The starting design is an antibody Fv aimed at a putative phage-related DNA-binding protein from Burkholderiaceae. Loops from its heavy chain (HC) and light chain (LC) gather around a helical stretch of the target and the loop that follows it.

The target sequence: MHRHVDTLPEVGHSRWRQIAPFVGVCRETWRKLCLSGRAPQPIQLSPRCTVWKNTEIHRYLSDPLRYRDG

The starting design: VH: EVQLVQSGAEVKKPGSSVKVSCKASGGTLSNYYISWVRQAPGQGLEWMGGILQILGATNYAQKFQGRVTITADESTSTAYMELSSLRSEDTAVYYCARAHLGMGQLLESWGQGTLVTVSS VL: NFMLTQPHSVSESPGKTVTISCTRSSGDIDGQYVYWYQQRPGSAPTTVIYRDSNRPSGVPDRFSGSIDSSSNSASLTISGLKTEDEADYYCQSFESDLFYLVFGGGTKLTVL

Structure prediction before any mutation:
Amino acid sequence: MHRHVDTLPEVGHSRWRQIAPFVGVCRETWRKLCLSGRAPQPIQLSPRCTVWKNTEIHRYLSDPLRYRDG
Amino acid sequence: EVQLVQSGAEVKKPGSSVKVSCKASGGTLSNYYISWVRQAPGQGLEWMGGILQILGATNYAQKFQGRVTITADESTSTAYMELSSLRSEDTAVYYCARAHLGMGQLLESWGQGTLVTVSS
Amino acid sequence: NFMLTQPHSVSESPGKTVTISCTRSSGDIDGQYVYWYQQRPGSAPTTVIYRDSNRPSGVPDRFSGSIDSSSNSASLTISGLKTEDEADYYCQSFESDLFYLVFGGGTKLTVL
């Protein structure tokens, strides 16, 4: 369903593959940004399933340089 | 409208380096990913790498790792691609292209291209 | 890495419909977005489809993009062909972990 959406969904959660085209960095850089609070915190649903809240991703995308977790 | 204006054509000898510029005329590089794509005569498009200017983050295609350096200067709204240890097979048109972060990795705006000819 | 394979050339008469395929060699085609570009001789590429099936402003609705998971491919379909559609067409996809763009080999469209 979400694979055919024009943009990243506004609500719910997304996985890295859905986020990556929009953030312009590799997975390791994204991980470092998240750890430092400069990108949205991941939510670990299971050992192999990491997601991010879509509202936070959109907040990040609106101003990546100034984004702070919280 | 924003235009990407690239530096002029160059003729280079094998073993030398070339540095191509890409200036965002009437706009900025902020919040954009700048990619470099080359096209050898009669051939297809080949991605070389790019830079997310706002974070200074660079990514390079493995084929070019170690030979290519991509930089950007926010104050002049200009991105640069430098390719070293040139060979005849590096003869190509080199394009810069700009992707809006909000549109994913769509290469929406392209420069006019810079012909680099490597000959002995 | 993965490859995107396109037919080298396709041709069709004005008014007809053509479909250009873009097949992914490894990994799932629906795992990342597909983009389509048109390039006329001597010019930089321009966008005709982004994120699988979306048209930029100014691109006619006779251009459409689709994904077929069963054949692991994307397709660009151009209906109502016009002579100005004669160009080279490239698909592009994305590798997210290492951040790497991949282009298809290109397809030369000839309109009779």
């Amino acid at each position: 369903m979400h694979r055919h959406v024009d943009t990243l969904p506004e609500v719910g959660h997304s996985r890295w593959r859905q986020i990556a085209p929009f953030v312009g960095v590799c997975r390791e850089t994204w991980r470092k940004l998240c750890l430092s609070g400069r990108a949205p915190q991941p939510i670990q649903l299971s050992p192999r399933c990491t997601v991010w809240k879509n509202t936070e991703i959109h907040r990040y995308l609106s101003d990546p340089l100034r984004y702070r977790d919280g | 409208e924003v235009q990407l204006v690239q530096s002029g054509a160059e003729v280079k000898k094998p073993g030398s380096s070339v540095k191509v510029s890409c200036k965002a005329s009437g706009g900025t590089l902020s919040n954009y990913y700048i990619s470099w794509v080359r096209q050898a005569p009669g051939q297809g498009l080949e991605w070389m790498g790019g830079i997310l200017q706002i974070l200074g983050a660079t990514n390079y295609a493995q084929k070019f790792q170690g030979r290519v350096t991509i930089t950007a200067d926010e104050s002049t709204s200009t991105a640069y691609m430098e390719l070293s240890s040139l060979r005849s097979e590096d003869t190509a048109v080199y394009y810069c292209a700009r992707a809006h972060l909000g549109m994913g990795q769509l290469l929406e705006s392209w420069g006019q291209g810079t012909l680099v000819t490597v000959s002995s | 890495n993965f490859m995107l394979t396109q037919p080298h050339s396709v041709s069709e008469s004005p008014g007809k419909t053509v479909t250009i395929s873009c097949t992914r060699s490894s990994g799932d085609i629906d795992g990342q977005y597909v983009y389509w570009y048109q390039q006329r001789p001597g010019s930089a590429p321009t966008t005709v489809i982004y994120r699988d099936s979306n048209r930029p402003s100014g691109v006619p609705d006779r251009f459409s993009g689709s994904i077929d998971s069963s054949s692991n491919s994307a397709s660009l379909t151009i209906s109502g062909l016009k002579t100005e559609d004669e160009a080279d067409y490239y698909c592009q996809s994305f590798e997210s972990d290492l951040f790497y763009l991949v282009f298809g080999g290109g397809t030369k469209l000839t309109v009779l």

Every structure and binding outcome here comes from prediction rather than measurement. Numbering is sequential along each chain, and residues without an HC or LC label are the target's.

At the center, LC F94 rests against A20 and P21, LC Y33 meets F22, and LC F99 lies along G24, V25 and C26. The light chain also reaches the target's N-terminal segment, while HC I54 touches L65.

## Design 1: HC G104→Y/LC Y35→V

HC G104 only grazes P21 and F22, and LC Y35 has no consistent target contact. Introducing both replacements is predicted to lower binding, so the start remains the working design. No reliable pose emerges. Tyrosine may crowd the glycine's spot, or valine may support the loops less well, but the effects cannot be separated.

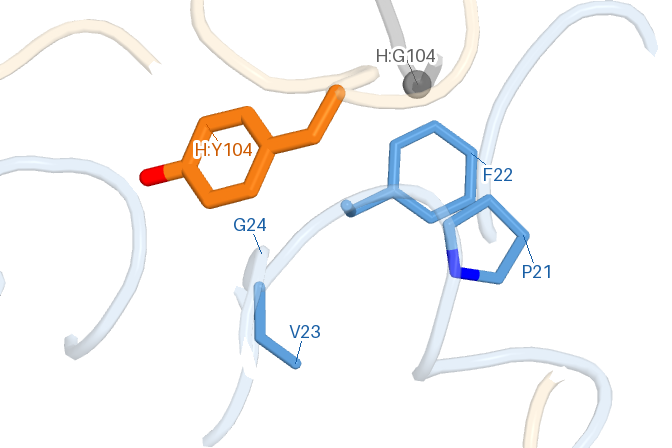
HC G104→Y laid onto the earlier pose, with the old residue gray, the new one orange and target residues P21 to G24 blue. Each close-up shows one of several predicted models, with close polar atoms joined by dashes; a bond that most other predictions lack is treated as absent in the text.

## Design 2: HC L101→G/LC F94→L

HC L101 lightly touches F22, V23 and G24, while LC F94 sits against A20 and P21. When it comes to this pair, predicted binding gets worse. The binder cannot be placed with confidence, so contacts cannot tell us which smaller side chain is responsible.

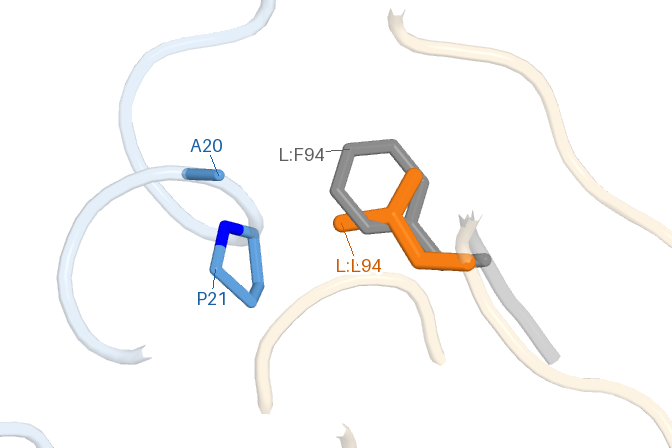
LC F94→L beside A20 and P21.

## Design 3: HC Q105→Y

HC Q105, in CDR-H3, hydrogen-bonds to the backbone of P21. Bearing tyrosine here, the binder is expected to bind less strongly. Its pose is uncertain, but a rigid ring probably cannot reproduce the bond made by a slim, flexible glutamine.

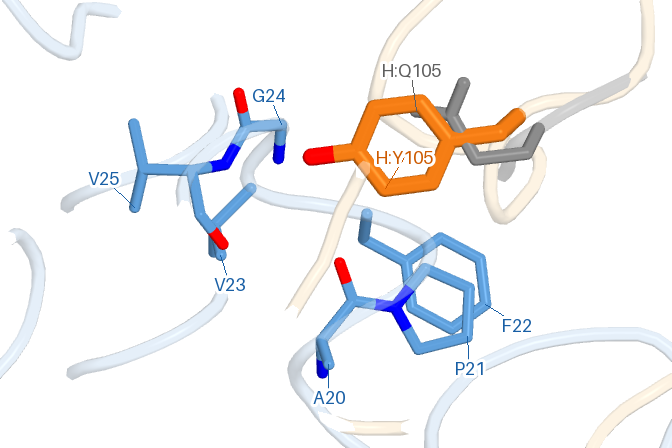
HC Q105→Y laid onto the earlier pose, with target residues A20 to V25.

## Design 4: HC L52→F

HC L52, in CDR-H2, leans on G24. The computed effect of phenylalanine is unfavorable for binding. There is no dependable pose to inspect, though the ring may be too bulky so close to the target's backbone.

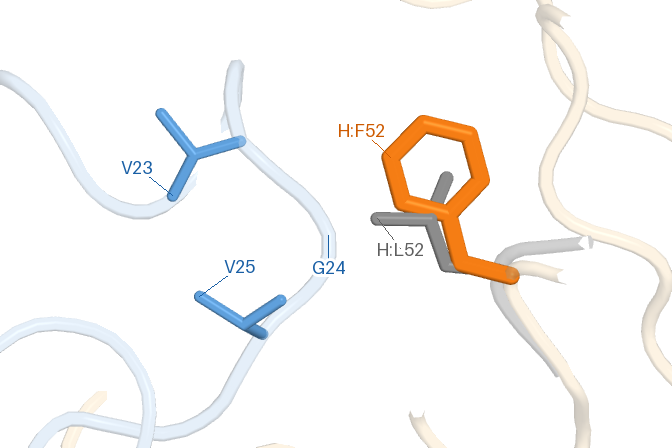
HC L52→F beside V23, G24 and V25.

## Design 5: LC N54→D

LC N54, in CDR-L2, brushes D6. Following this replacement, the binder is predicted to bind about as tightly as the working design, which stays in place. The aspartate makes no lasting contact. Elsewhere, LC Y33 trades F22 for a hydrogen bond to the D6 backbone, HC I54 gains P64, and LC D97 loses its backbone bond with R27. These changes may roughly cancel.

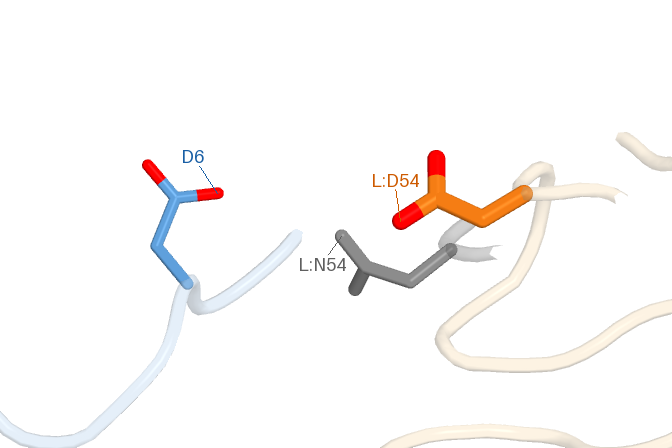
LC N54→D beside D6.

## Design 6: LC F94→L

LC F94, the CDR-L3 residue against A20 and P21, now changes alone. Introducing leucine raises predicted binding by a wide margin, and this becomes the working design.

Leucine keeps the same partners. HC L101 now settles against G24 and HC L106 against P21, while HC L52 eases off G24 and HC Q105 loses its bond to P21. A smaller hydrophobic side chain plausibly lets the neighboring loops fit better. The result also points to HC L101→G as the liability in design 2.

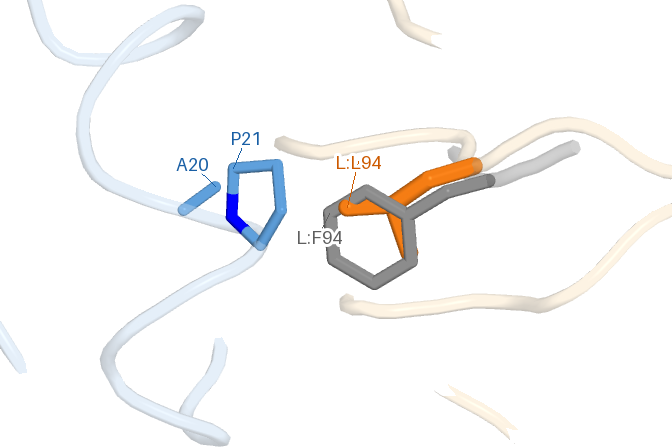
LC F94→L with A20 and P21.

## Design 7: HC I54→L/LC S96→F

HC I54 contacts L65, and LC S96 hydrogen-bonds through its backbone to W16. With this pair, modelled binding gets worse. The leucine reaches both P64 and L65, and the phenylalanine keeps the backbone bond while covering W16 and R17. However, LC Q32 loses its hydrogen bond to the R17 backbone. That loss may outweigh the added packing, though neither replacement can be singled out.

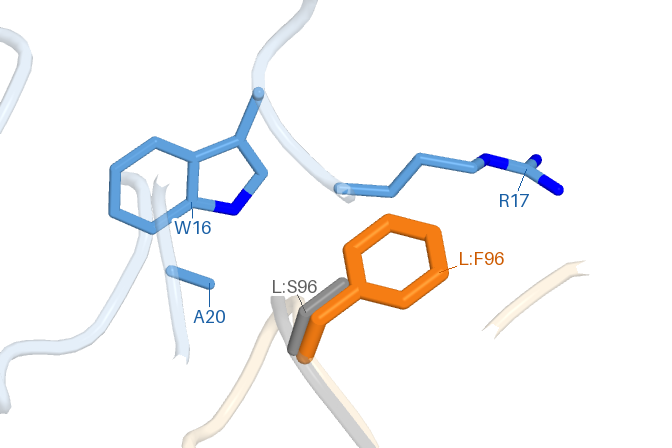
LC S96→F beside W16, R17 and A20.

## Design 8: LC L98→E

LC L98, in CDR-L3, makes glancing contact with C26. Bearing glutamate, the binder is predicted to bind far less strongly. The new side chain still only skims C26, but the pose moves, separating HC L101 from G24 and breaking the bond from LC Q32 to R17. Leucine may help organize the binding loops in a way that a charged residue cannot.

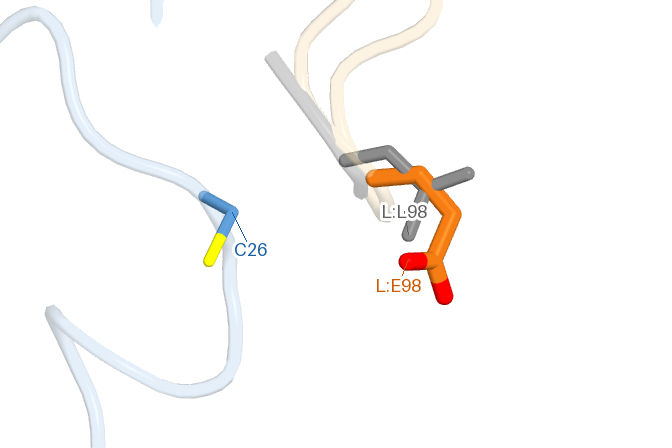
LC L98→E beside C26.

## Design 9: LC D30→F

LC D30, in CDR-L1, lies against R3 and hydrogen-bonds to it through its own backbone. The predicted effect of this replacement is unfavorable. Phenylalanine gives up R3 and merely grazes H4. A negative aspartate likely suits the positive arginine better than a nonpolar ring does.

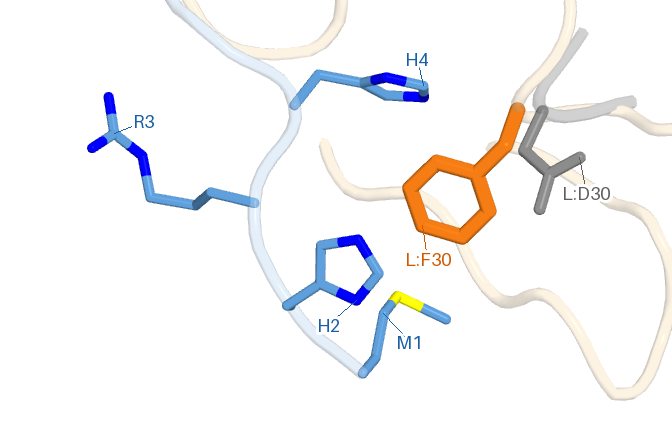
LC D30→F with target residues M1 to H4.

## Design 10: HC Y33→R

HC Y33, in CDR-H1, rests on G24. Following the switch to arginine, the binder is expected to hold about as tightly as before, and the working design keeps tyrosine. Arginine maintains the contact and adds a hydrogen bond to the G24 backbone, but HC L101 loses its packing there, perhaps offsetting the gain.

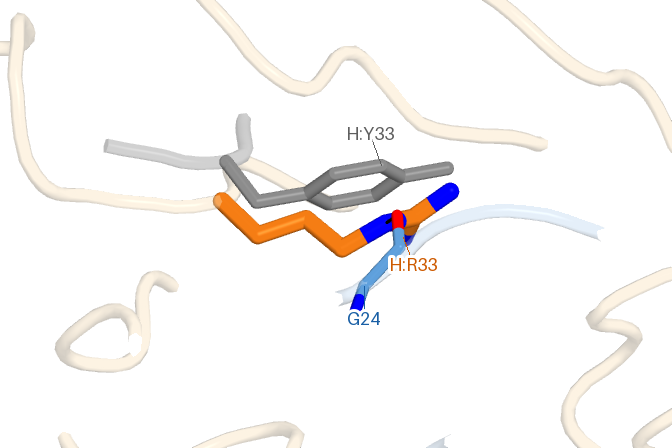
HC Y33→R beside G24.

## Design 11: HC H100→R

HC H100 sits in CDR-H3 without any persistent target contact. Introducing arginine is predicted to raise binding, and it joins the working design. Arginine does not engage the target either, but its neighbors change: HC L101 moves from G24 to V23, and HC G102 forms a backbone-to-backbone hydrogen bond with F22. The benefit seems to come indirectly, through the loop's shape.

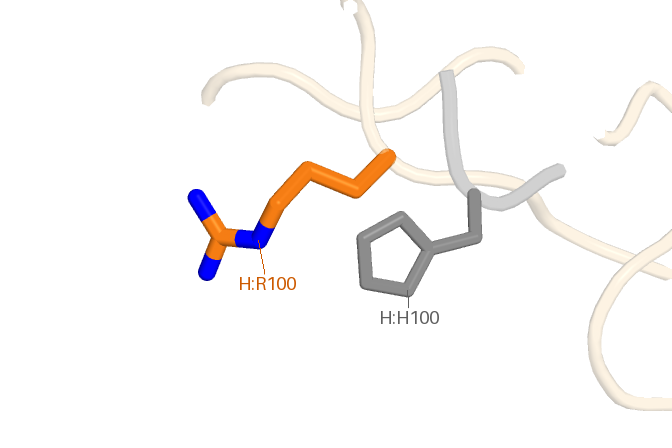
HC H100→R, with no target residue near enough to show.

## Design 12: HC L52→Q/HC G104→V

HC L52 now only brushes V23, G24 and V25, as HC G104 does P21 and F22. When it comes to these replacements, computed binding gets much worse. Glutamine bonds to the V23 backbone, valine meets P21, and HC N59 gains a bond to the G24 backbone. But the binder shifts, pulling HC L101 off V23 and both HC L106 and LC Y33 off P21. Either replacement could be disturbing this hydrophobic center.

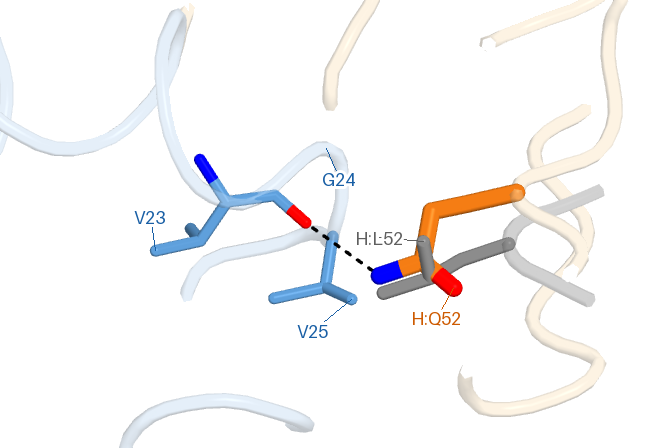
HC L52→Q beside V23, G24 and V25.

## Design 13: HC G102→I/LC F99→M

HC G102 makes the backbone bond with F22, and LC F99 spans G24 to C26. Bearing both replacements, the binder is predicted to bind far more weakly. No trustworthy pose results. Branched isoleucine might distort CDR-H3, or methionine might cover the target loop less well than a flat ring.

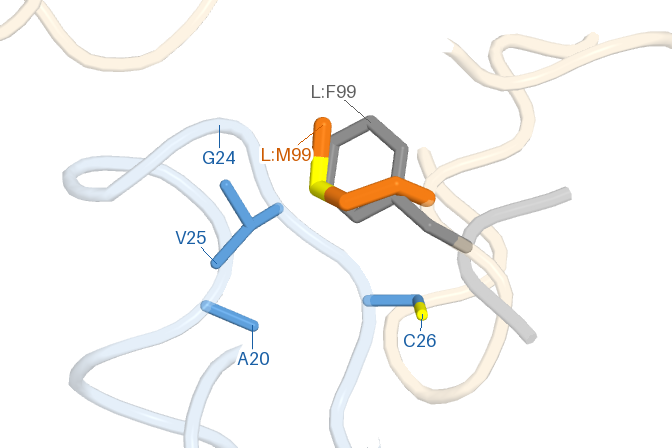
LC F99→M with A20, G24, V25 and C26.

## Design 14: HC M103→S/HC L107→F

Within CDR-H3, HC M103 skims F22 and HC L107 has no regular target partner. The modelled effect of the pair is favorable, and both enter the working design.

Their own contacts stay much the same. However, HC L101 extends to L61 and P64, and HC Q105 takes over from HC L106 against P21. The loop appears to have resettled, though the credit cannot be divided between the replacements.

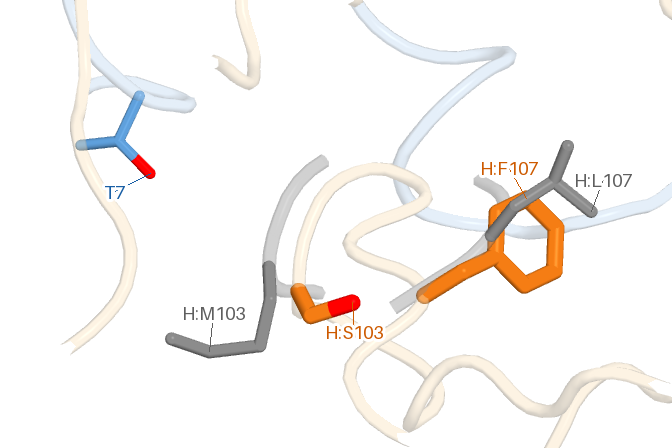
HC M103→S/HC L107→F with T7.

## Design 15: LC Y33→D

LC Y33, in CDR-L1, hydrogen-bonds to the V5 backbone and presses against P21 and F22. Following this replacement, the binder is expected to bind less tightly. Aspartate retains only a faint touch on P21, and is probably too short and polar to do the tyrosine's job.

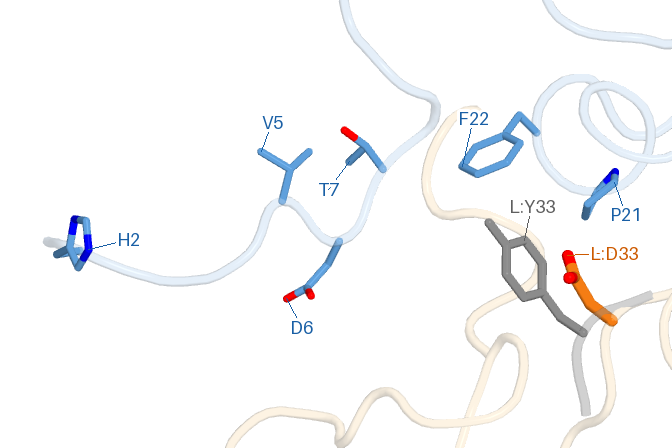
LC Y33→D among target residues including V5, P21 and F22.

## The best design

The best overall is design 14, which carries LC F94→L/HC H100→R/HC M103→S/HC L107→F. Its predicted binding is far better than the start's, and its interface is confidently modelled.

Its sequence: VH: EVQLVQSGAEVKKPGSSVKVSCKASGGTLSNYYISWVRQAPGQGLEWMGGILQILGATNYAQKFQGRVTITADESTSTAYMELSSLRSEDTAVYYCARARLGSGQLFESWGQGTLVTVSS VL: NFMLTQPHSVSESPGKTVTISCTRSSGDIDGQYVYWYQQRPGSAPTTVIYRDSNRPSGVPDRFSGSIDSSSNSASLTISGLKTEDEADYYCQSLESDLFYLVFGGGTKLTVL

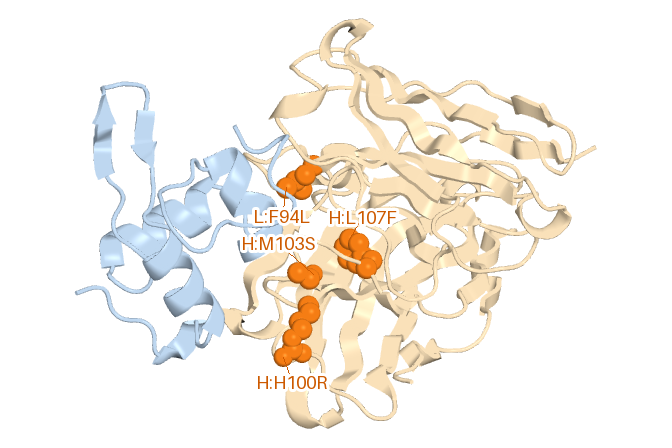
The whole final complex, with the target pale blue, the binder pale orange and side chains that differ from the start as orange spheres.

## What this target wants

The predictions favor a close, mostly hydrophobic fit from A20 to C26. That means leucine rather than phenylalanine at LC 94, tyrosine at LC 33 over P21 and F22, and leucine at HC 101 reaching V23, L61 and P64. The best design also keeps the ring of LC F99 along G24 to C26 and HC I54 against P64 and L65, though neither is varied alone.

Hydrogen bonds to the target's backbone surround this packing, from HC G102 and HC Q105 and from LC Q32, LC R51 and LC D97. Aspartate is favored at LC 30, beside R3. Within CDR-H3, arginine at HC 100 and the HC S103/HC F107 pair seem to help by positioning their neighbors.

The predictions disfavor aromatic rings at HC 52, HC 105 and LC 30, and acidic residues at LC 33 and LC 98. The glycines at HC 102 and HC 104 look safest left alone, although that evidence comes only from paired replacements. Above all, extra contacts are not favored when they cost the binder its existing fit.